The target was a STAS domain protein from a mine drainage metagenome. Its binding site was a largely helical surface, with nonpolar side chains set among charged ones.

Target sequence: MDYEIIVDQDSVGTLRCQGRLTLPASGGFATVSDQMKATGCRTWIVDLSGVDFIDSAGMWTLLMMRDVVMQMNGRLTLSGAAGQVAKALRLTRFDDLIGVEP

The starting binder was a nanobody: QVQLVESGGGLVQAGGSLRLSCAASGFTISNSIMAWYRQAPGKEREWVAAIIMASGGTRYADSVKGRFTISRDNAKNTVYLQMNSLKPEDTAVYYCNVIRFGPSGGIDRYWGQGTQVTVSA

Computed backbone of the complex, before any changes:
């Protein structure tokens, strides 16, 4: 999975993801987590519009990202999910746990 | 065909413990999210706990956190719910649920038939 971090004028961080969201190597998530913390942003959007596949390990990664942001007294939401990814989020009731942007 | 069979329910006094089991057949649980839900009489079904089978990571509803533990045994294709410090408000039919993630991107949900848990004062 490729990603980029974008910080806007209101200090809102966006993690834009592309490709397949599956189990990352443990060092991969640690790197993303460190980069998110380094921005100082507490409001985060994970943009899933470029993601075409997710499995149970990918769902876990999203939960861990939420946990990191919550530990910083922040808020994380998901946006742009479509197709198989949107179905996974609906069936798992993930939007009740994290919140999903339209 | 996918089947989920719950067991381990029964009558127990408040403060007691029960262990529920959910045996899965017709699929391997390794790429799935398994969960327990419960439904009390006259109420909507509510989520209780979930386990992400690939990582073993768990999540709990606030009402059961610290009292209930979800766990897995991959060799037995089974998920458990250990329920401690039971209260009368835990009385419900408990349902096992699975979300399967297929290799081609298919996603399916299945429910068990439920097992009754009754907690007396």
């Amino acid at each position: 999975m490729d990603y980029e971090i974008i910080v806007d004028q209101d200090s809102v961080g966006t993690l834009r993801c592309q490709g397949r969201l599956t189990l990352p190597a443990s060092g991969g998530f640690a790197t993303v987590s460190d980069q998110m913390k380094a921005t100082g942003c507490r409001t985060w959007i994970v943009d899933l519009s470029g993601v075409d596949f997710i499995d149970s390990a990918g769902m876990w990664t999203l939960l861990m990202m939420r946990d990191v942001v919550m530990q910083m007294n922040g808020r994380l939401t998901l946006s742009g999910a479509a197709g198989q990814v949107a179905k996974a989020l609906r069936l798992t009731r993930f939007d009740d746990l994290i919140g999903v942007e339209p | 065909q996918v089947q989920l069979v719950e067991s381990g329910g029964g009558l127990v006094q408040a403060g007691g413990s029960l262990r529920l089991s959910c045996a899965a057949s017709g699929f391997t649980i390794s790429n799935s999210i398994m969960a327990w839900y419960r439904q009390a009489p006259g109420k909507e079904r509510e989520w209780v706990a979930a386990i992400i089978m690939a990582s073993g990571g768990t999540r709990y509803a606030d009402s059961v956190k610290g009292r209930f533990t979800i766990s897995r045994d991959n060799a037995k294709n089974t998920v458990y719910l250990q329920m401690n410090s039971l209260k009368p408000e835990d009385t419900a039919v408990y349902y096992c649920n699975v979300i399967r993630f297929g290799p081609s991107g298919g996603i399916d949900r299945y429910w068990g038939q439920g097992t009754q848990v009754t907690v007396s004062a």

Residues are numbered sequentially along each chain, not by an antibody scheme. Initially, the binder's CDR2 loop covered target Trp60 and Leu63, CDR1 hydrogen-bonded to target Ser56, and CDR3 lay against target Ile54 to Ser56 and the helical face from Gln84 to Thr92. All structures and changes in binding came from computer prediction, not from experiment. Each trial mutated the best binder so far, called the template, and was compared with it.

## Trial 1: positions 55 and 101

The pair p.Ser55Arg/p.Phe101Tyr was predicted to impair binding severely. Binder Ser55 had rested on target Trp60, and binder Phe101 on target Ile54, Asp55, Ser56 and Ala88. A bulky cation or an added hydroxyl may have fitted poorly there, but the mutant could not be placed reliably.

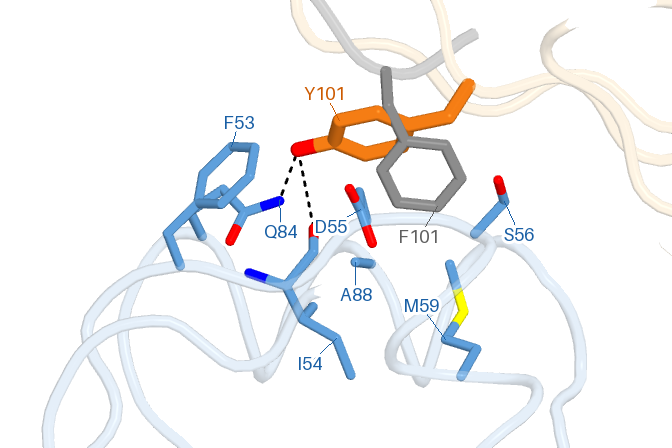
The p.Phe101Tyr site near target Ile54, Asp55, Ser56 and Ala88, with the old side chain gray, the new orange and target residues blue. Here and below, any dashes link polar atoms that lie close in one sampled model; the discussion ignores those that don't recur across predictions.

## Trial 2: positions 54 and 103

Introducing p.Ala54Gln/p.Pro103Ala was expected to hurt. Binder position 54 still grazed target Ser56 and Ala57, and position 103 target Phe53, with faint new contacts to target Leu23 and Arg20, respectively. These marginal differences did not explain the decline.

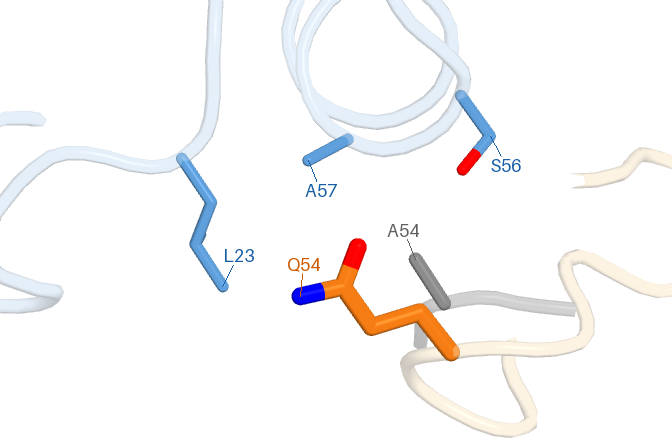
The p.Ala54Gln site beside target Leu23, Ser56 and Ala57.

## Trial 3: positions 57 and 109

The combination p.Gly57Leu/p.Arg109Met was computed to be unfavorable. Binder Gly57 had skimmed target Trp60, while binder Arg109 had leaned on target Leu91 and hydrogen-bonded to its backbone. Methionine's side chain cannot donate that bond, but without a dependable model neither mutation could be blamed.

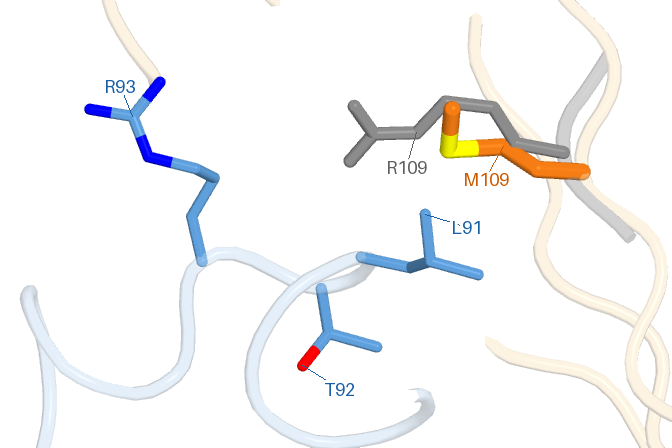
The p.Arg109Met site with target Leu91, Thr92 and Arg93.

## Trial 4: positions 57 and 107

Together, p.Gly57His/p.Ile107Met were predicted to be highly damaging. Histidine replaced the glycine near target Trp60, and methionine a branched side chain seated against target Gln84, Lys87 and Ala88. Either surface may have been disturbed, though the new arrangement remained uncertain.

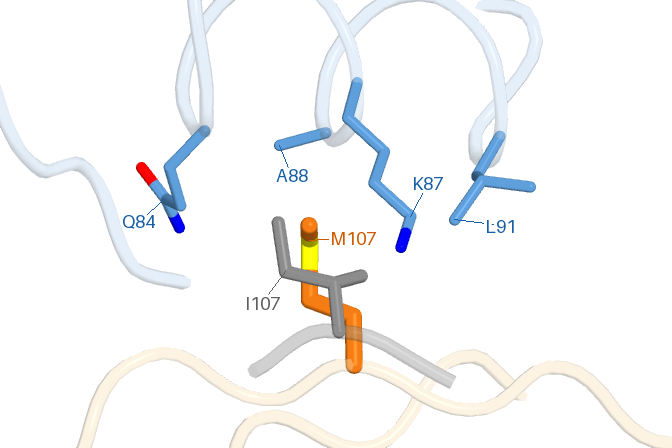
The p.Ile107Met site among target Gln84, Lys87, Ala88 and Leu91.

## Trial 5: positions 31 and 109

The mutations p.Asn31Ser/p.Arg109Leu were predicted to be tolerated, without gain, and were not kept. Binder Ser31 lost asparagine's hydrogen bonds to target Ser56; binder Leu109 still contacted target Leu91 but no longer bonded to its backbone. Those bonds appeared dispensable in this setting.

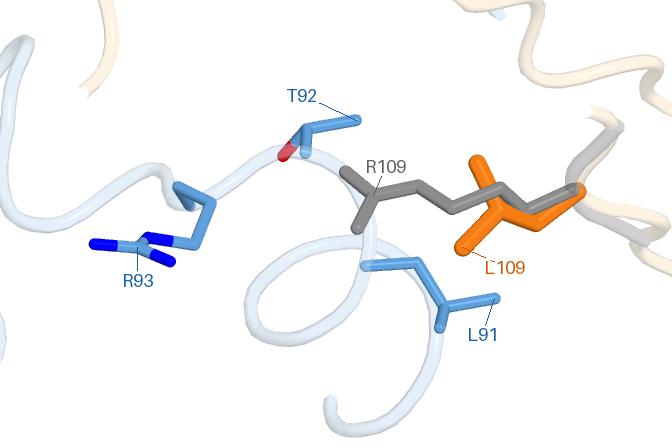
The p.Arg109Leu site with target Leu91, Thr92 and Arg93.

## Trial 6: positions 52 and 58

With p.Ile52Ser/p.Thr58Met, computed binding was essentially unchanged, and the template stood. Binder Ser52 kept target Trp60 but released Ser56, while position 58 still only brushed that tryptophan. Binder Ile33, Trp47 and Ala50 gained contacts as Ser55, Phe101 and Ile107 shed some, suggesting an even trade.

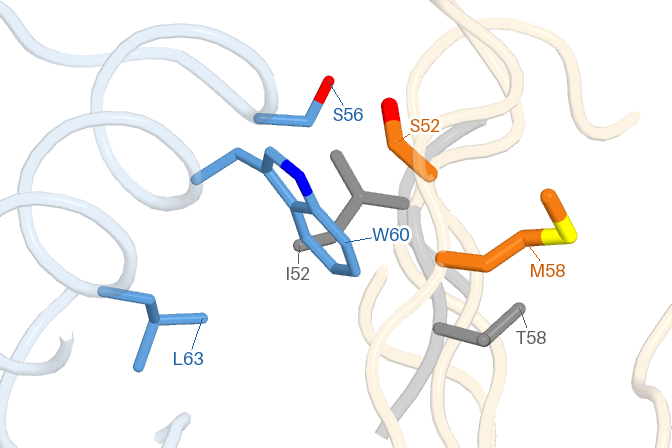
The p.Ile52Ser/p.Thr58Met sites near target Ser56, Trp60 and Leu63.

## Trial 7: positions 55 and 107

The pair p.Ser55Met/p.Ile107Trp was predicted to diminish binding sharply. Both mutations enlarged residues already in contact, the first with target Trp60 and the second with target Gln84, Lys87 and Ala88. Crowding was plausible, although no trustworthy complex emerged to show it.

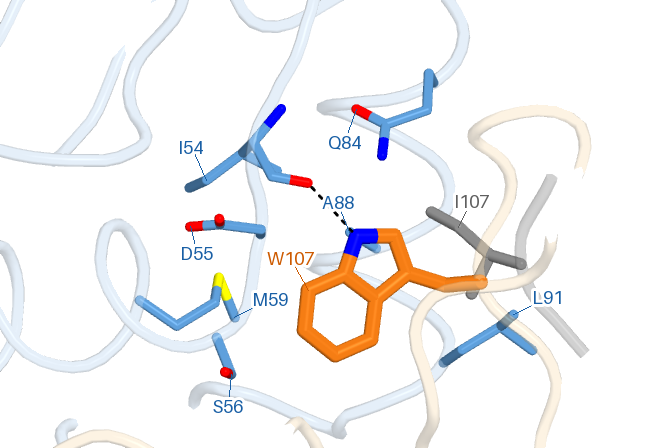
The p.Ile107Trp site with target residues including Met59, Gln84, Ala88 and Leu91.

## Trial 8: positions 31 and 105

Making p.Asn31Asp/p.Gly105Met was expected to hurt greatly. An anion replaced the amide bonded to target Ser56, and a long side chain replaced a glycine close to target Phe53 and Gln84. Charge, bulk or lost flexibility might have been responsible; the modelled placement was too doubtful to tell.

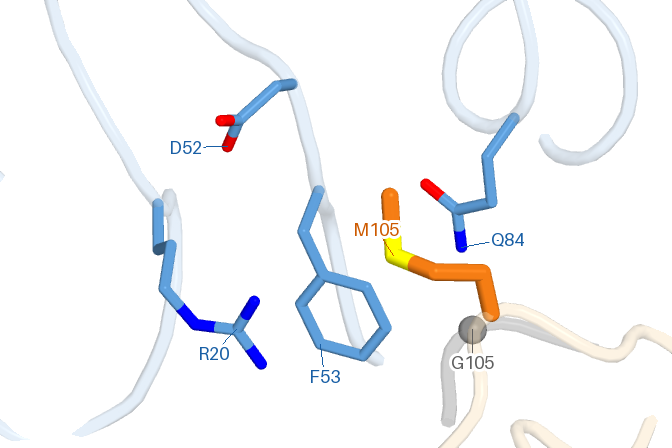
The p.Gly105Met site near target Arg20, Asp52, Phe53 and Gln84.

## Trial 9: positions 54 and 101

The mutations p.Ala54Glu/p.Phe101Leu were computed to be strongly unfavorable. They introduced an acid near target Ser56 and Ala57 and removed the ring lying against target Ile54 to Ser56 and Ala88. Leucine may have covered that surface less well, but no reliable geometry was obtained.

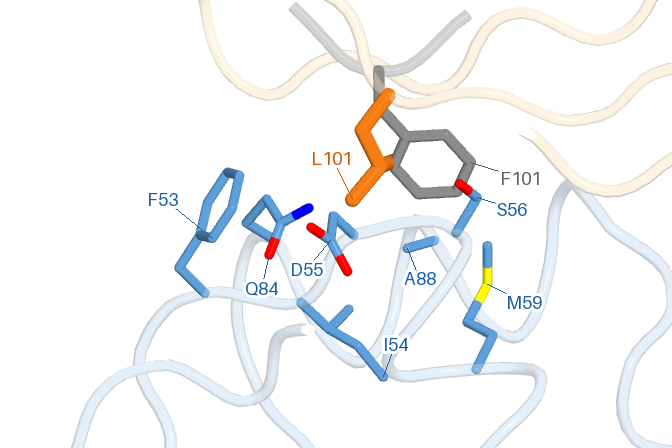
The p.Phe101Leu site beside target Ile54, Asp55, Ser56 and Ala88.

## Trial 10: position 109

On its own, p.Arg109Glu was predicted to boost binding greatly. The binder's arginine had engaged target Leu91, whereas glutamate formed a salt bridge with target Arg93. Reversing the charge probably turned repulsion between neighboring arginines into attraction, outweighing the lost backbone hydrogen bond. This design became the template.

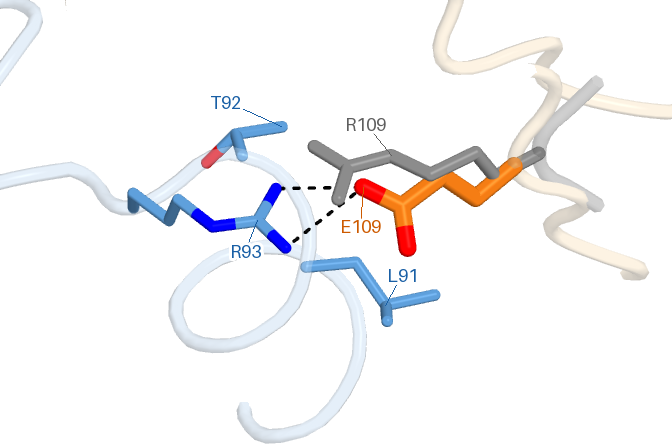
The p.Arg109Glu site with target Leu91, Thr92 and Arg93.

## Trial 11: positions 54 and 97

Adding p.Ala54Met/p.Asn97Asp was computed to be neutral, so neither was retained. Binder Met54, like alanine, only grazed target Ser56 and Ala57, while binder Asp97 converted a faint contact with target Arg93 into a salt bridge. With binder Glu109 already present, another acid perhaps had little to offer.

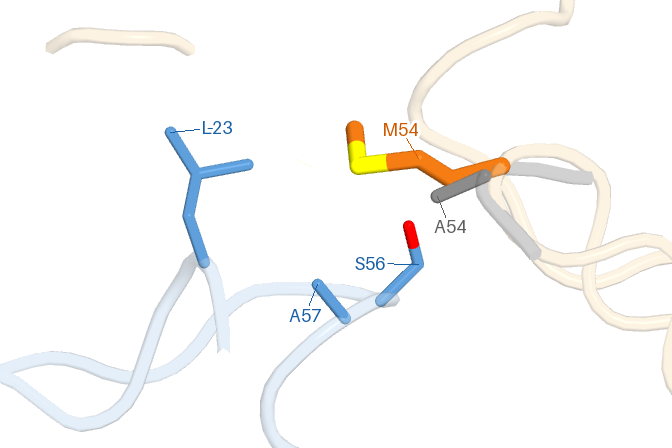
The p.Ala54Met site beside target Leu23, Ser56 and Ala57.

## Trial 12: positions 32 and 105

The pair p.Ser32Gly/p.Gly105Glu was predicted to impair binding. Both positions stayed peripheral, 32 near target Ser56 and 105 near target Phe53 and Gln84, and binder Asn31 gained contact with target Asp55. The contacts offered no explanation; altered loop flexibility was one possibility.

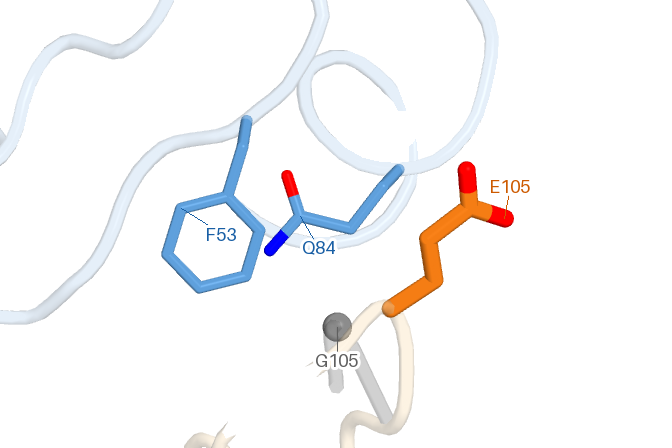
The p.Gly105Glu site near target Phe53 and Gln84.

## Trial 13: positions 32 and 109

Combining p.Ser32Gln/p.Glu109Leu was predicted to be very damaging. Binder Ser32 had scarcely reached target Ser56, whereas binder Glu109 had paired with target Arg93. Losing that charge was the likelier cause, although glutamine could have contributed and the mutant's orientation was unresolved.

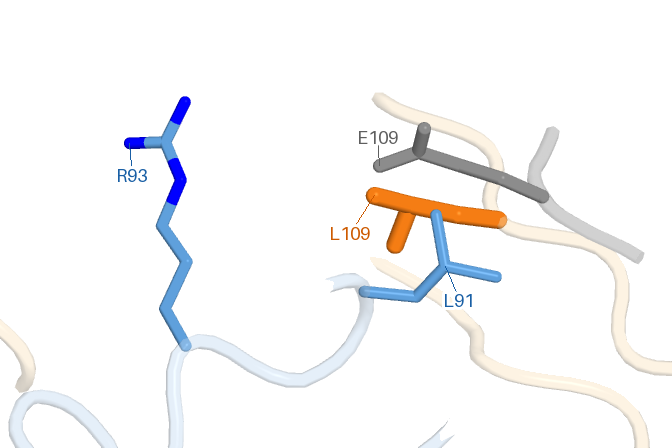
The p.Glu109Leu site with target Leu91 and Arg93.

## Trial 14: positions 50 and 52

The mutations p.Ala50Ser/p.Ile52Asn were expected to hurt. The slight contact at binder position 50 shifted from target Leu97 to Trp60. Binder Asn52 kept target Trp60 and hydrogen-bonded to the target Ser56 backbone, but lost isoleucine's contact with target Leu63; binder Ser55 also left the tryptophan. A polar bond apparently did not repay the lost packing.

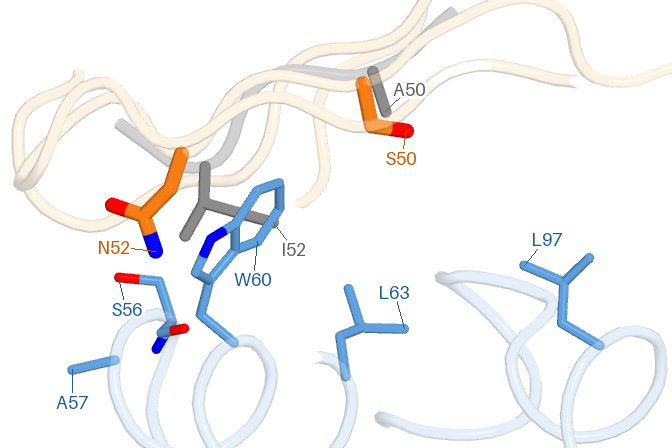
The p.Ala50Ser/p.Ile52Asn sites among target Ser56, Trp60, Leu63 and Leu97.

## Trial 15: positions 31 and 109

The combination p.Asn31Ser/p.Glu109Arg was predicted to diminish binding markedly. Binder Ser31 gave up the hydrogen bonds to target Ser56, and the restored arginine lay against target Leu91 without the bridge to Arg93. Because the same serine had been tolerated in trial 5, the charge reversal probably dominated.

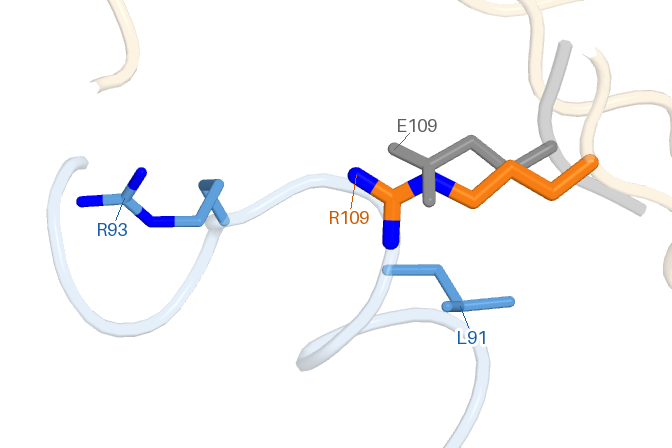
The p.Glu109Arg site with target Leu91 and Arg93.

## Trial 16: positions 59 and 99

The pair p.Arg59Leu/p.Ile99Val was predicted to improve binding. Binder Leu59 surrendered arginine's salt bridge to target Asp67 and contact with Trp60, but kept target Leu63 and Leu97 and reached Phe94. Binder Val99 preserved isoleucine's contacts with target Leu91 and Thr92. Elsewhere, binder Ile33 gained target Phe94 and binder Phe101 lost target Ile54. Leucine plausibly suited the nonpolar patch better, though its effect was not isolated here. Both mutations joined the template.

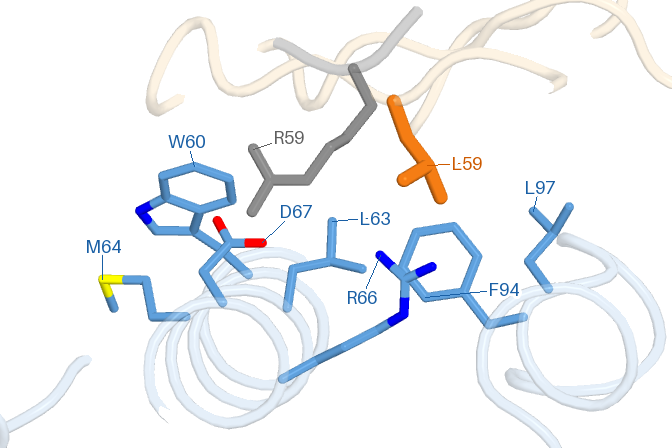
The p.Arg59Leu site among target Trp60, Leu63, Asp67, Phe94 and Leu97.

## Trial 17: positions 52 and 57

Introducing p.Ile52Phe/p.Gly57Tyr was predicted to be advantageous. Binder Phe52 extended isoleucine's coverage of target Trp60 and Leu63 to Ser56 and Met59. Where glycine had hardly reached the tryptophan, binder Tyr57 lay against target Trp60 and Leu63 and hydrogen-bonded to Asp67. Binder Trp47 and Leu59 also reached target Val100, while binder Ile33 lost some contacts. The broad rings seemed to cover this helical face more fully, and both were carried forward.

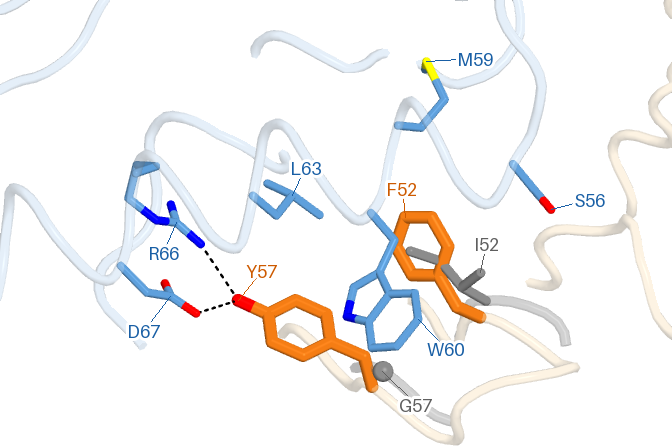
The p.Ile52Phe/p.Gly57Tyr sites with target Ser56, Met59, Trp60, Leu63 and Asp67.

## Trial 18: positions 59 and 107

Together, p.Leu59Arg/p.Ile107Val were computed to be unfavorable. Binder Arg59 regained the salt bridge to target Asp67 and bonded to the target Leu97 backbone, but abandoned target Leu63 and Val100. Binder Val107 made a backbone hydrogen bond to target Lys87 while losing packing against it and Leu91. Binder Trp47, Ser55 and Lys65 lost contacts too. The added polar interactions seemingly failed to compensate.

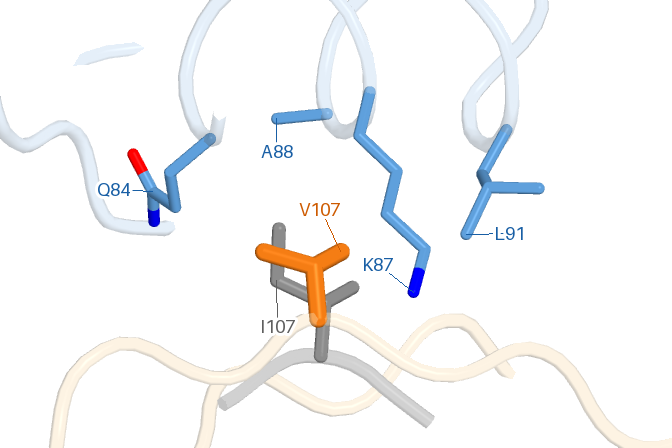
The p.Ile107Val site among target Gln84, Lys87, Ala88 and Leu91.

## The resulting design

The best design came from trial 17, carried p.Ile52Phe/p.Gly57Tyr/p.Arg59Leu/p.Ile99Val/p.Arg109Glu, and was predicted to bind far better than the starting nanobody, with a confidently modelled interface.

Final sequence: QVQLVESGGGLVQAGGSLRLSCAASGFTISNSIMAWYRQAPGKEREWVAAIFMASGYTLYADSVKGRFTISRDNAKNTVYLQMNSLKPEDTAVYYCNVVRFGPSGGIDEYWGQGTQVTVSA

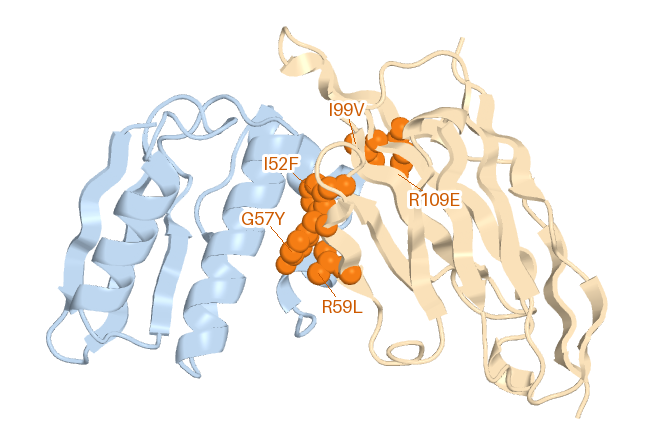
The whole final complex, with the target pale blue, the binder pale orange and side chains differing from the start as orange spheres.

The predictions most clearly favored an acid at binder position 109, near target Arg93; this was the only mutation tested alone. In the final model, however, Glu109 rested on target Leu91 and binder Tyr37 contacted target Arg93, so compatible local charge may have mattered more than a fixed salt bridge.

Over target Met59, Trp60, Leu63, Leu97 and Val100, the predictions favored nonpolar coverage: aromatic rings at binder positions 52 and 57 and leucine at 59, supported by framework Trp47. The rest of the interface relied mainly on binder Val99 against target Leu91 and Thr92, binder Phe101 and Ile107 around target Ala88, and binder Asn31 bonded to target Ser56.

The predictions argued against arginine at binder position 109 and against exchanging nonpolar packing for polar bonds at 52 and 59. Designs that replaced binder Phe101 or Ile107, or enlarged Ser55 or Gly105, also fared worse, although always alongside another mutation. An aromatic ring at 101, isoleucine at 107 and small residues at 55 and 105 therefore remained the best-supported choices.